# Tuning a nanobody against a Chloroflexota response regulator

Our target is a response regulator from Chloroflexota: MAKILIAEDERDIRDLISFTLRFAGHDVVSASNGEEAFEKALVEIPDLILMDVRMPRMTGYEACKRMKSEESVKMIPVVFLSAKGQESEVHQGLDAGAVEYILKPFSPDQLTERVRVLLDQYRK

Our starting nanobody, numbered sequentially rather than by an antibody scheme, is: QLQLVESGGGLVQAGGSLRLSCTASGSVIVMGWFRQGPGKEREFVAYIFWDSDMIYYADSVKGRFTISRDNAKNTLYLQMNSLKSEDTAVYYCAAIDEEDETKVVWGKGTRVTVSS

Every structure here, and every gain, loss or tie, is a computed estimate rather than a measurement.

## 1. Position 47

We begin with Y to R at position 47 of the binder, which scores far below its parent, the starting design. The tyrosine lies against the target's L16 and F23 and hydrogen-bonds to T20 and the L16 backbone. With arginine, no reliable bound structure emerges. A flexible, charged side chain is probably a poor substitute for a ring on this largely nonpolar patch.

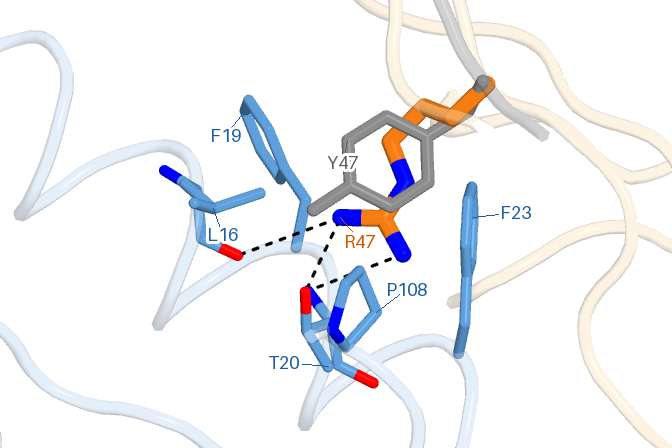
Y to R at position 47, with the old side chain gray, the new one orange, and target residues L16, F19, T20, F23 and P108 blue. Each close-up shows one of several predicted models, with close polar atoms joined by dashes; the description keeps to bonds found in a majority of the models.

## 2. Position 51

With D to R at position 51, the nanobody is predicted to bind more tightly. The aspartate has no consistent partner, whereas arginine forms a salt bridge with the target's D15. It also approaches the target's positively charged R11, but the attraction apparently outweighs that repulsion. This design becomes the parent.

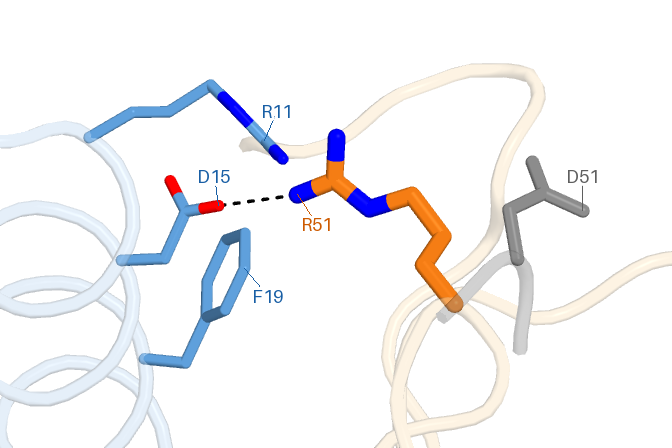
D to R at position 51, with target residues R11, D15 and F19.

## 3. Position 29

Next comes I to F at position 29, which scores level with the parent. Both side chains rest against the target's F19. You might expect a benefit from pairing aromatic rings, but the larger residue finds no new partner, and the mutation is left behind.

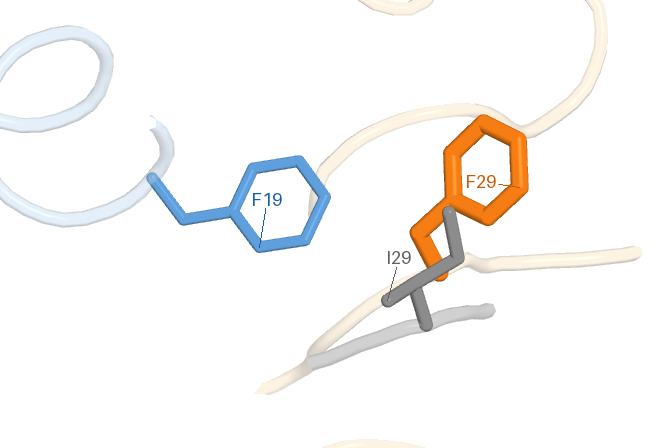
I to F at position 29, beside the target's F19.

## 4. Position 94

Changing A to V at position 94 gives a design that scores below the parent. Alanine touches the target's F23, and so does valine, so the contacts alone don't explain the drop. Perhaps there is room here for a methyl group but little more. Alanine stays.

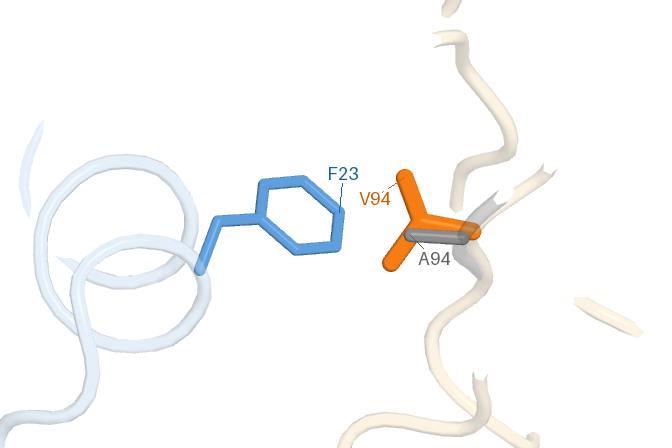
A to V at position 94, beside the target's F23.

## 5. Positions 47 and 101

This step combines Y to W at position 47 with E to D at position 101, and the pair is predicted to bind more weakly. Tryptophan keeps the tyrosine's contacts with the target's L16, F23 and P108 and adds F19, but it meets T20 without the hydrogen bond. At 101, a glancing approach to the target's F19 and R22 gives way to a backbone hydrogen bond with R22. Losing the T20 bond may matter, though we cannot separate the mutations. Neither is kept.

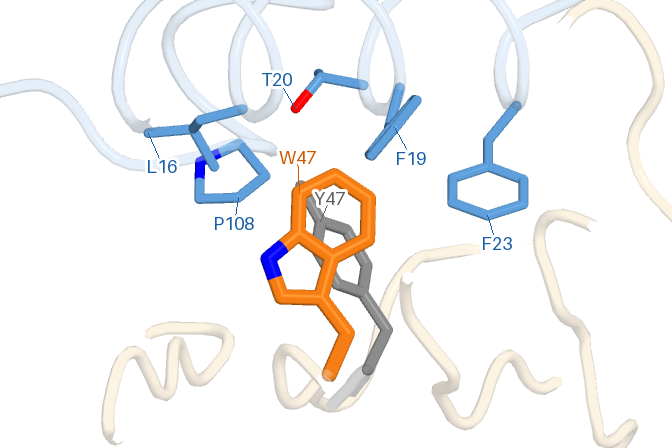
Y to W at position 47, among target residues L16, F19, T20, F23 and P108.

## 6. Positions 52 and 103

Now take S to N at position 52 with K to N at position 103: together they score above the parent. Where serine has no lasting contact, N52 hydrogen-bonds to the target's D12. The binder's neighboring R51 gains a salt bridge to D12 and packing against R11, while its E101 settles against the target's F19.

Position 103 has no regular partner before or after. That makes N52 the likelier contributor, but neither mutation is tested alone. Both go into the new parent.

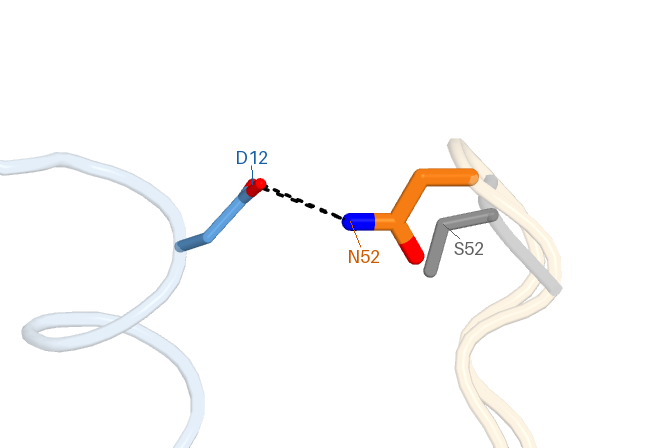
S to N at position 52, beside the target's D12.

## 7. Positions 49 and 104

A design with F to K at position 49 and V to W at position 104 scores far below the parent. In the parent, F49 covers the target's D15, L16 and F19, and V104 meets its R22 and F23. The variant cannot be placed on the target with confidence. Lysine may bring charge onto a greasy surface, tryptophan may be too bulky, or both. We keep the parent.

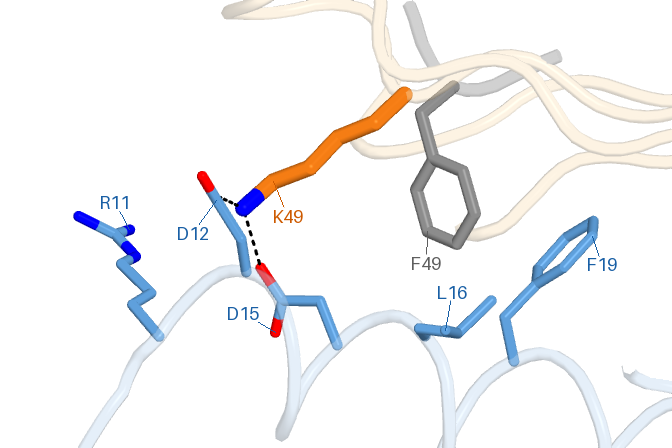
F to K at position 49, with target residues R11, D12, D15, L16 and F19.

## 8. Positions 29 and 51

Pair I to P at position 29 with R to N at position 51, and the nanobody is predicted to bind far more weakly. The parent uses I29 against the target's F19, and R51 for salt bridges to its D12 and D15. With no dependable model of the new complex, we can only infer causes: asparagine lacks the charge for those bridges, and proline may distort its loop. Both mutations are dropped.

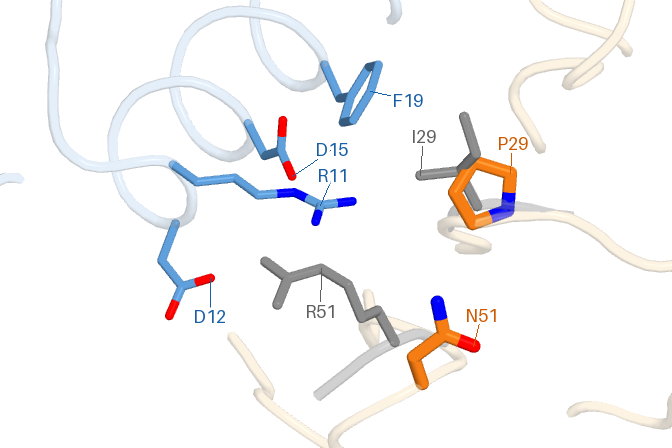
R to N at position 51 and I to P at position 29, overlaid on the parent's pose, with target residues R11, D12, D15 and F19.

## 9. Position 56

The mutation Y to G at position 56 scores below the parent. Tyrosine spans the target's L16 and P108, while glycine holds neither. Other binder residues let go too: I29 loses the target's F19, V30 loses F23 and F44 loses D109. This suggests that the ring helps seat the whole nanobody, and it stays.

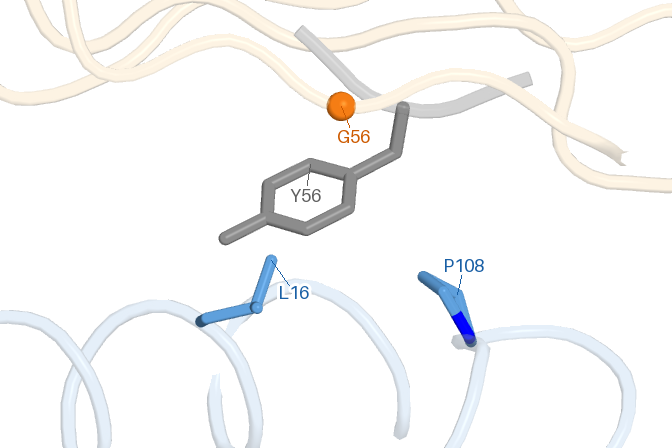
Y to G at position 56, with target residues L16 and P108.

## 10. Position 51

What about R to Q at position 51? It is predicted to bind more weakly. Glutamine is long and polar but neutral, and it keeps none of arginine's contacts with the target's R11, D12 and D15. The binder also loses N52's hydrogen bond to D12, F49's contact with L16 and E101's with F19. Positive charge seems to anchor this region, and the parent stands.

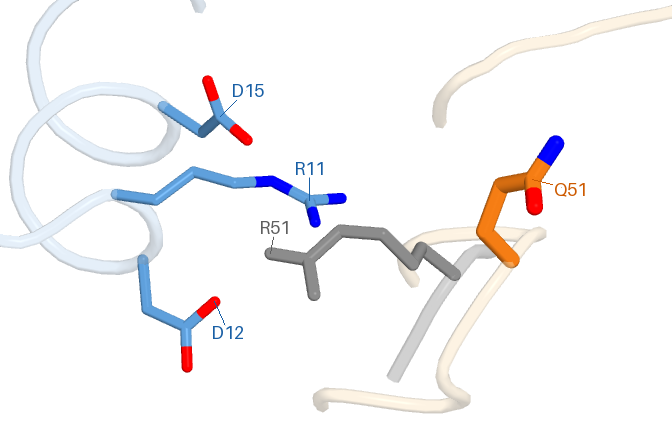
R to Q at position 51, with target residues R11, D12 and D15.

## 11. Position 94

With A to H at position 94, the design scores far below the parent. Alanine sits against the target's F23, but the larger, more polar histidine yields no convincing complex. Taken with the valine in step 4, this points to a tight space around that ring. Alanine remains.

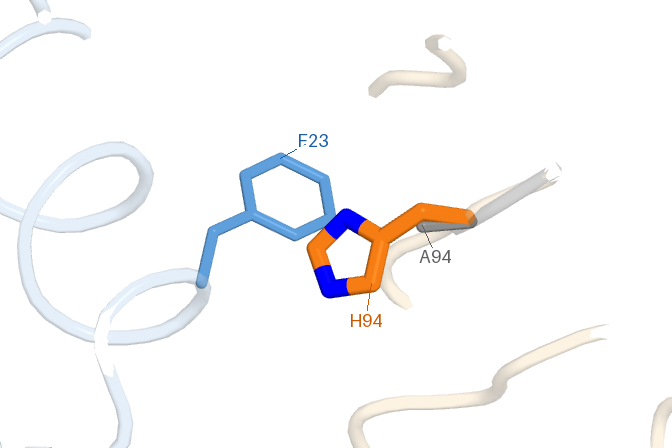
A to H at position 94, overlaid on the parent's pose beside the target's F23.

## 12. Position 47

Here Y to R at position 47 returns on the current parent, and it is predicted to bind far more weakly. The mutation removes the ring that contacts the target's L16, F23 and P108, along with tyrosine's hydrogen bond to T20, and again no trustworthy bound arrangement appears. The contacts gained since step 1 apparently cannot compensate, so tyrosine stays.

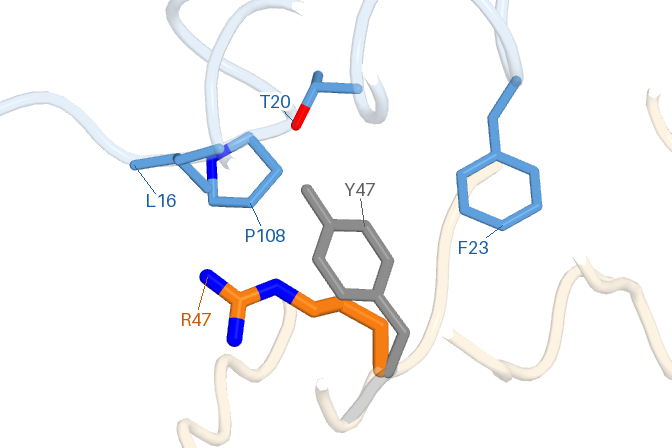
Y to R at position 47, overlaid on the parent's pose with target residues L16, T20, F23 and P108.

## 13. Position 51

Changing R to I at position 51 scores far below the parent. The salt bridges to the target's D12 and D15 disappear, as does the packing against R11, and the binder's E101 leaves the target's F19. Isoleucine finds no stable partner, presumably because a branched hydrocarbon offers little to a charged surface. We retain arginine.

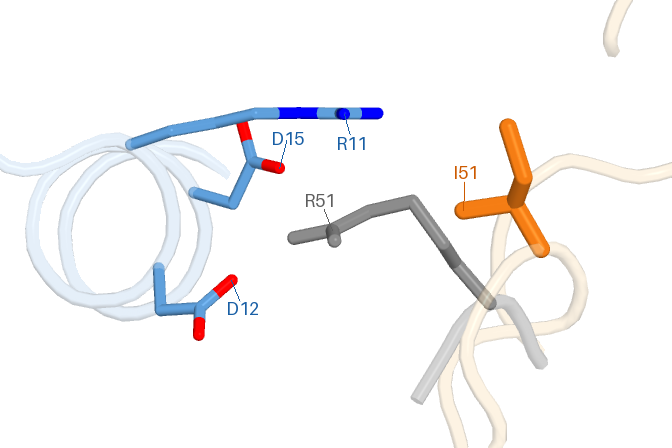
R to I at position 51, with target residues R11, D12 and D15.

## 14. Position 29

After I to V at position 29, the nanobody is predicted to bind more tightly. Valine is one carbon smaller and touches the target's F19 just as isoleucine does, so the contacts leave the gain unexplained. Nor is it simply that smaller is better, since phenylalanine made no real difference in step 3. The valine design becomes the parent.

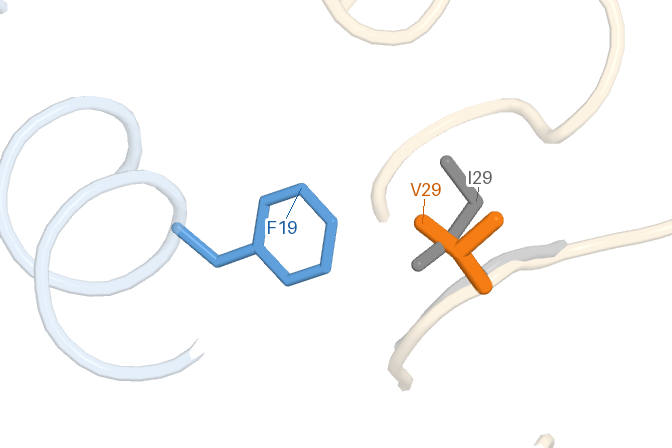
I to V at position 29, beside the target's F19.

## 15. Position 50

The mutation W to L at position 50 scores about the same as the parent. Neither side chain consistently reaches the target, which may explain the tolerance. The binder's Y47 loses touch with the target's L16, at no evident cost. The mutation is not carried forward.

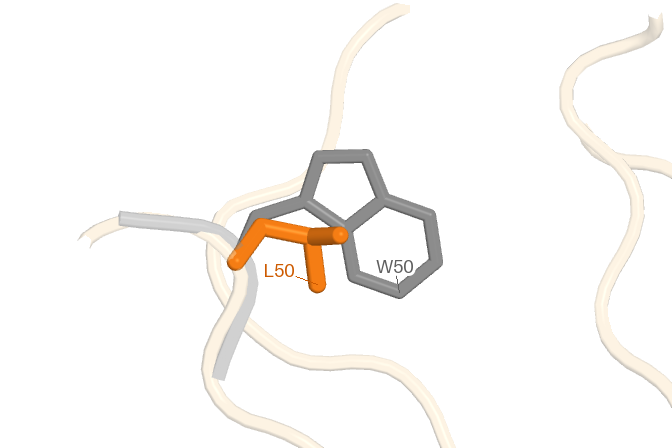
W to L at position 50, with no target residue near enough to show.

## 16. Positions 51 and 102

Together, R to D at position 51 and T to S at position 102 score far below the parent. Aspartate forms a salt bridge with the target's R11 but gives up those to D12 and D15. The binder's N52 loses D12 and its F49 loses L16. At the target's D109, the binder's F44 trades packing for a backbone hydrogen bond, and its E43 brings a like charge close.

Serine, meanwhile, loses only threonine's faint contact with the target's R22. The charge reversal is the likelier cause, given steps 2, 10 and 13, although it is not isolated here. Neither mutation is kept.

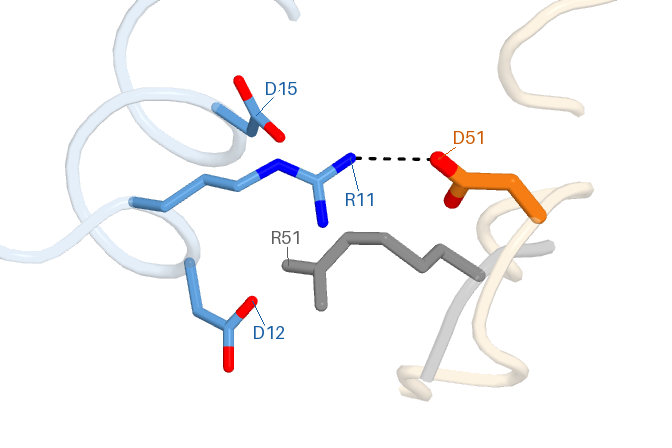
R to D at position 51, with target residues R11, D12 and D15.

## What this target wants

The best design comes from step 14 and scores far above the start. It carries I to V at position 29, D to R at position 51, S to N at position 52 and K to N at position 103.

Its sequence is: QLQLVESGGGLVQAGGSLRLSCTASGSVVVMGWFRQGPGKEREFVAYIFWRNDMIYYADSVKGRFTISRDNAKNTLYLQMNSLKSEDTAVYYCAAIDEEDETNVVWGKGTRVTVSS

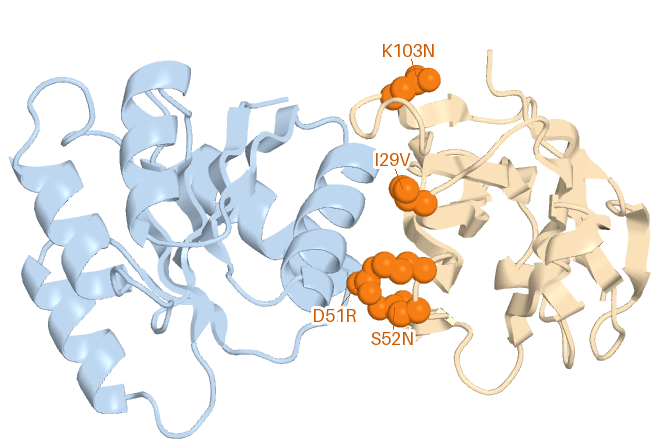
The final complex, with the target pale blue, the binder pale orange and side chains that differ from the start as orange spheres.

The predictions favor a nonpolar face over the target's L16, F19, F23 and P108. In the confidently modelled final complex, the binder's Y47, F49 and Y56 supply aromatic rings, with Y47 also hydrogen-bonding to the target's T20. The binder's V29, V30, F34, A94, I96, V104 and W106 gather around F19 and F23, while its F44 meets P108 and D109, and its E101 makes a backbone hydrogen bond with R22. Among the residues tried, valine is preferred at 29 and little alanine at 94.

Beside that face, the predictions favor arginine at binder position 51, pairing with the target's acidic D12 and D15, probably helped by a hydrogen-bonding asparagine at 52. They argue against a neutral or acidic residue at 51, added bulk at 94, removing the ring at 56, and putting arginine into the nonpolar center at 47.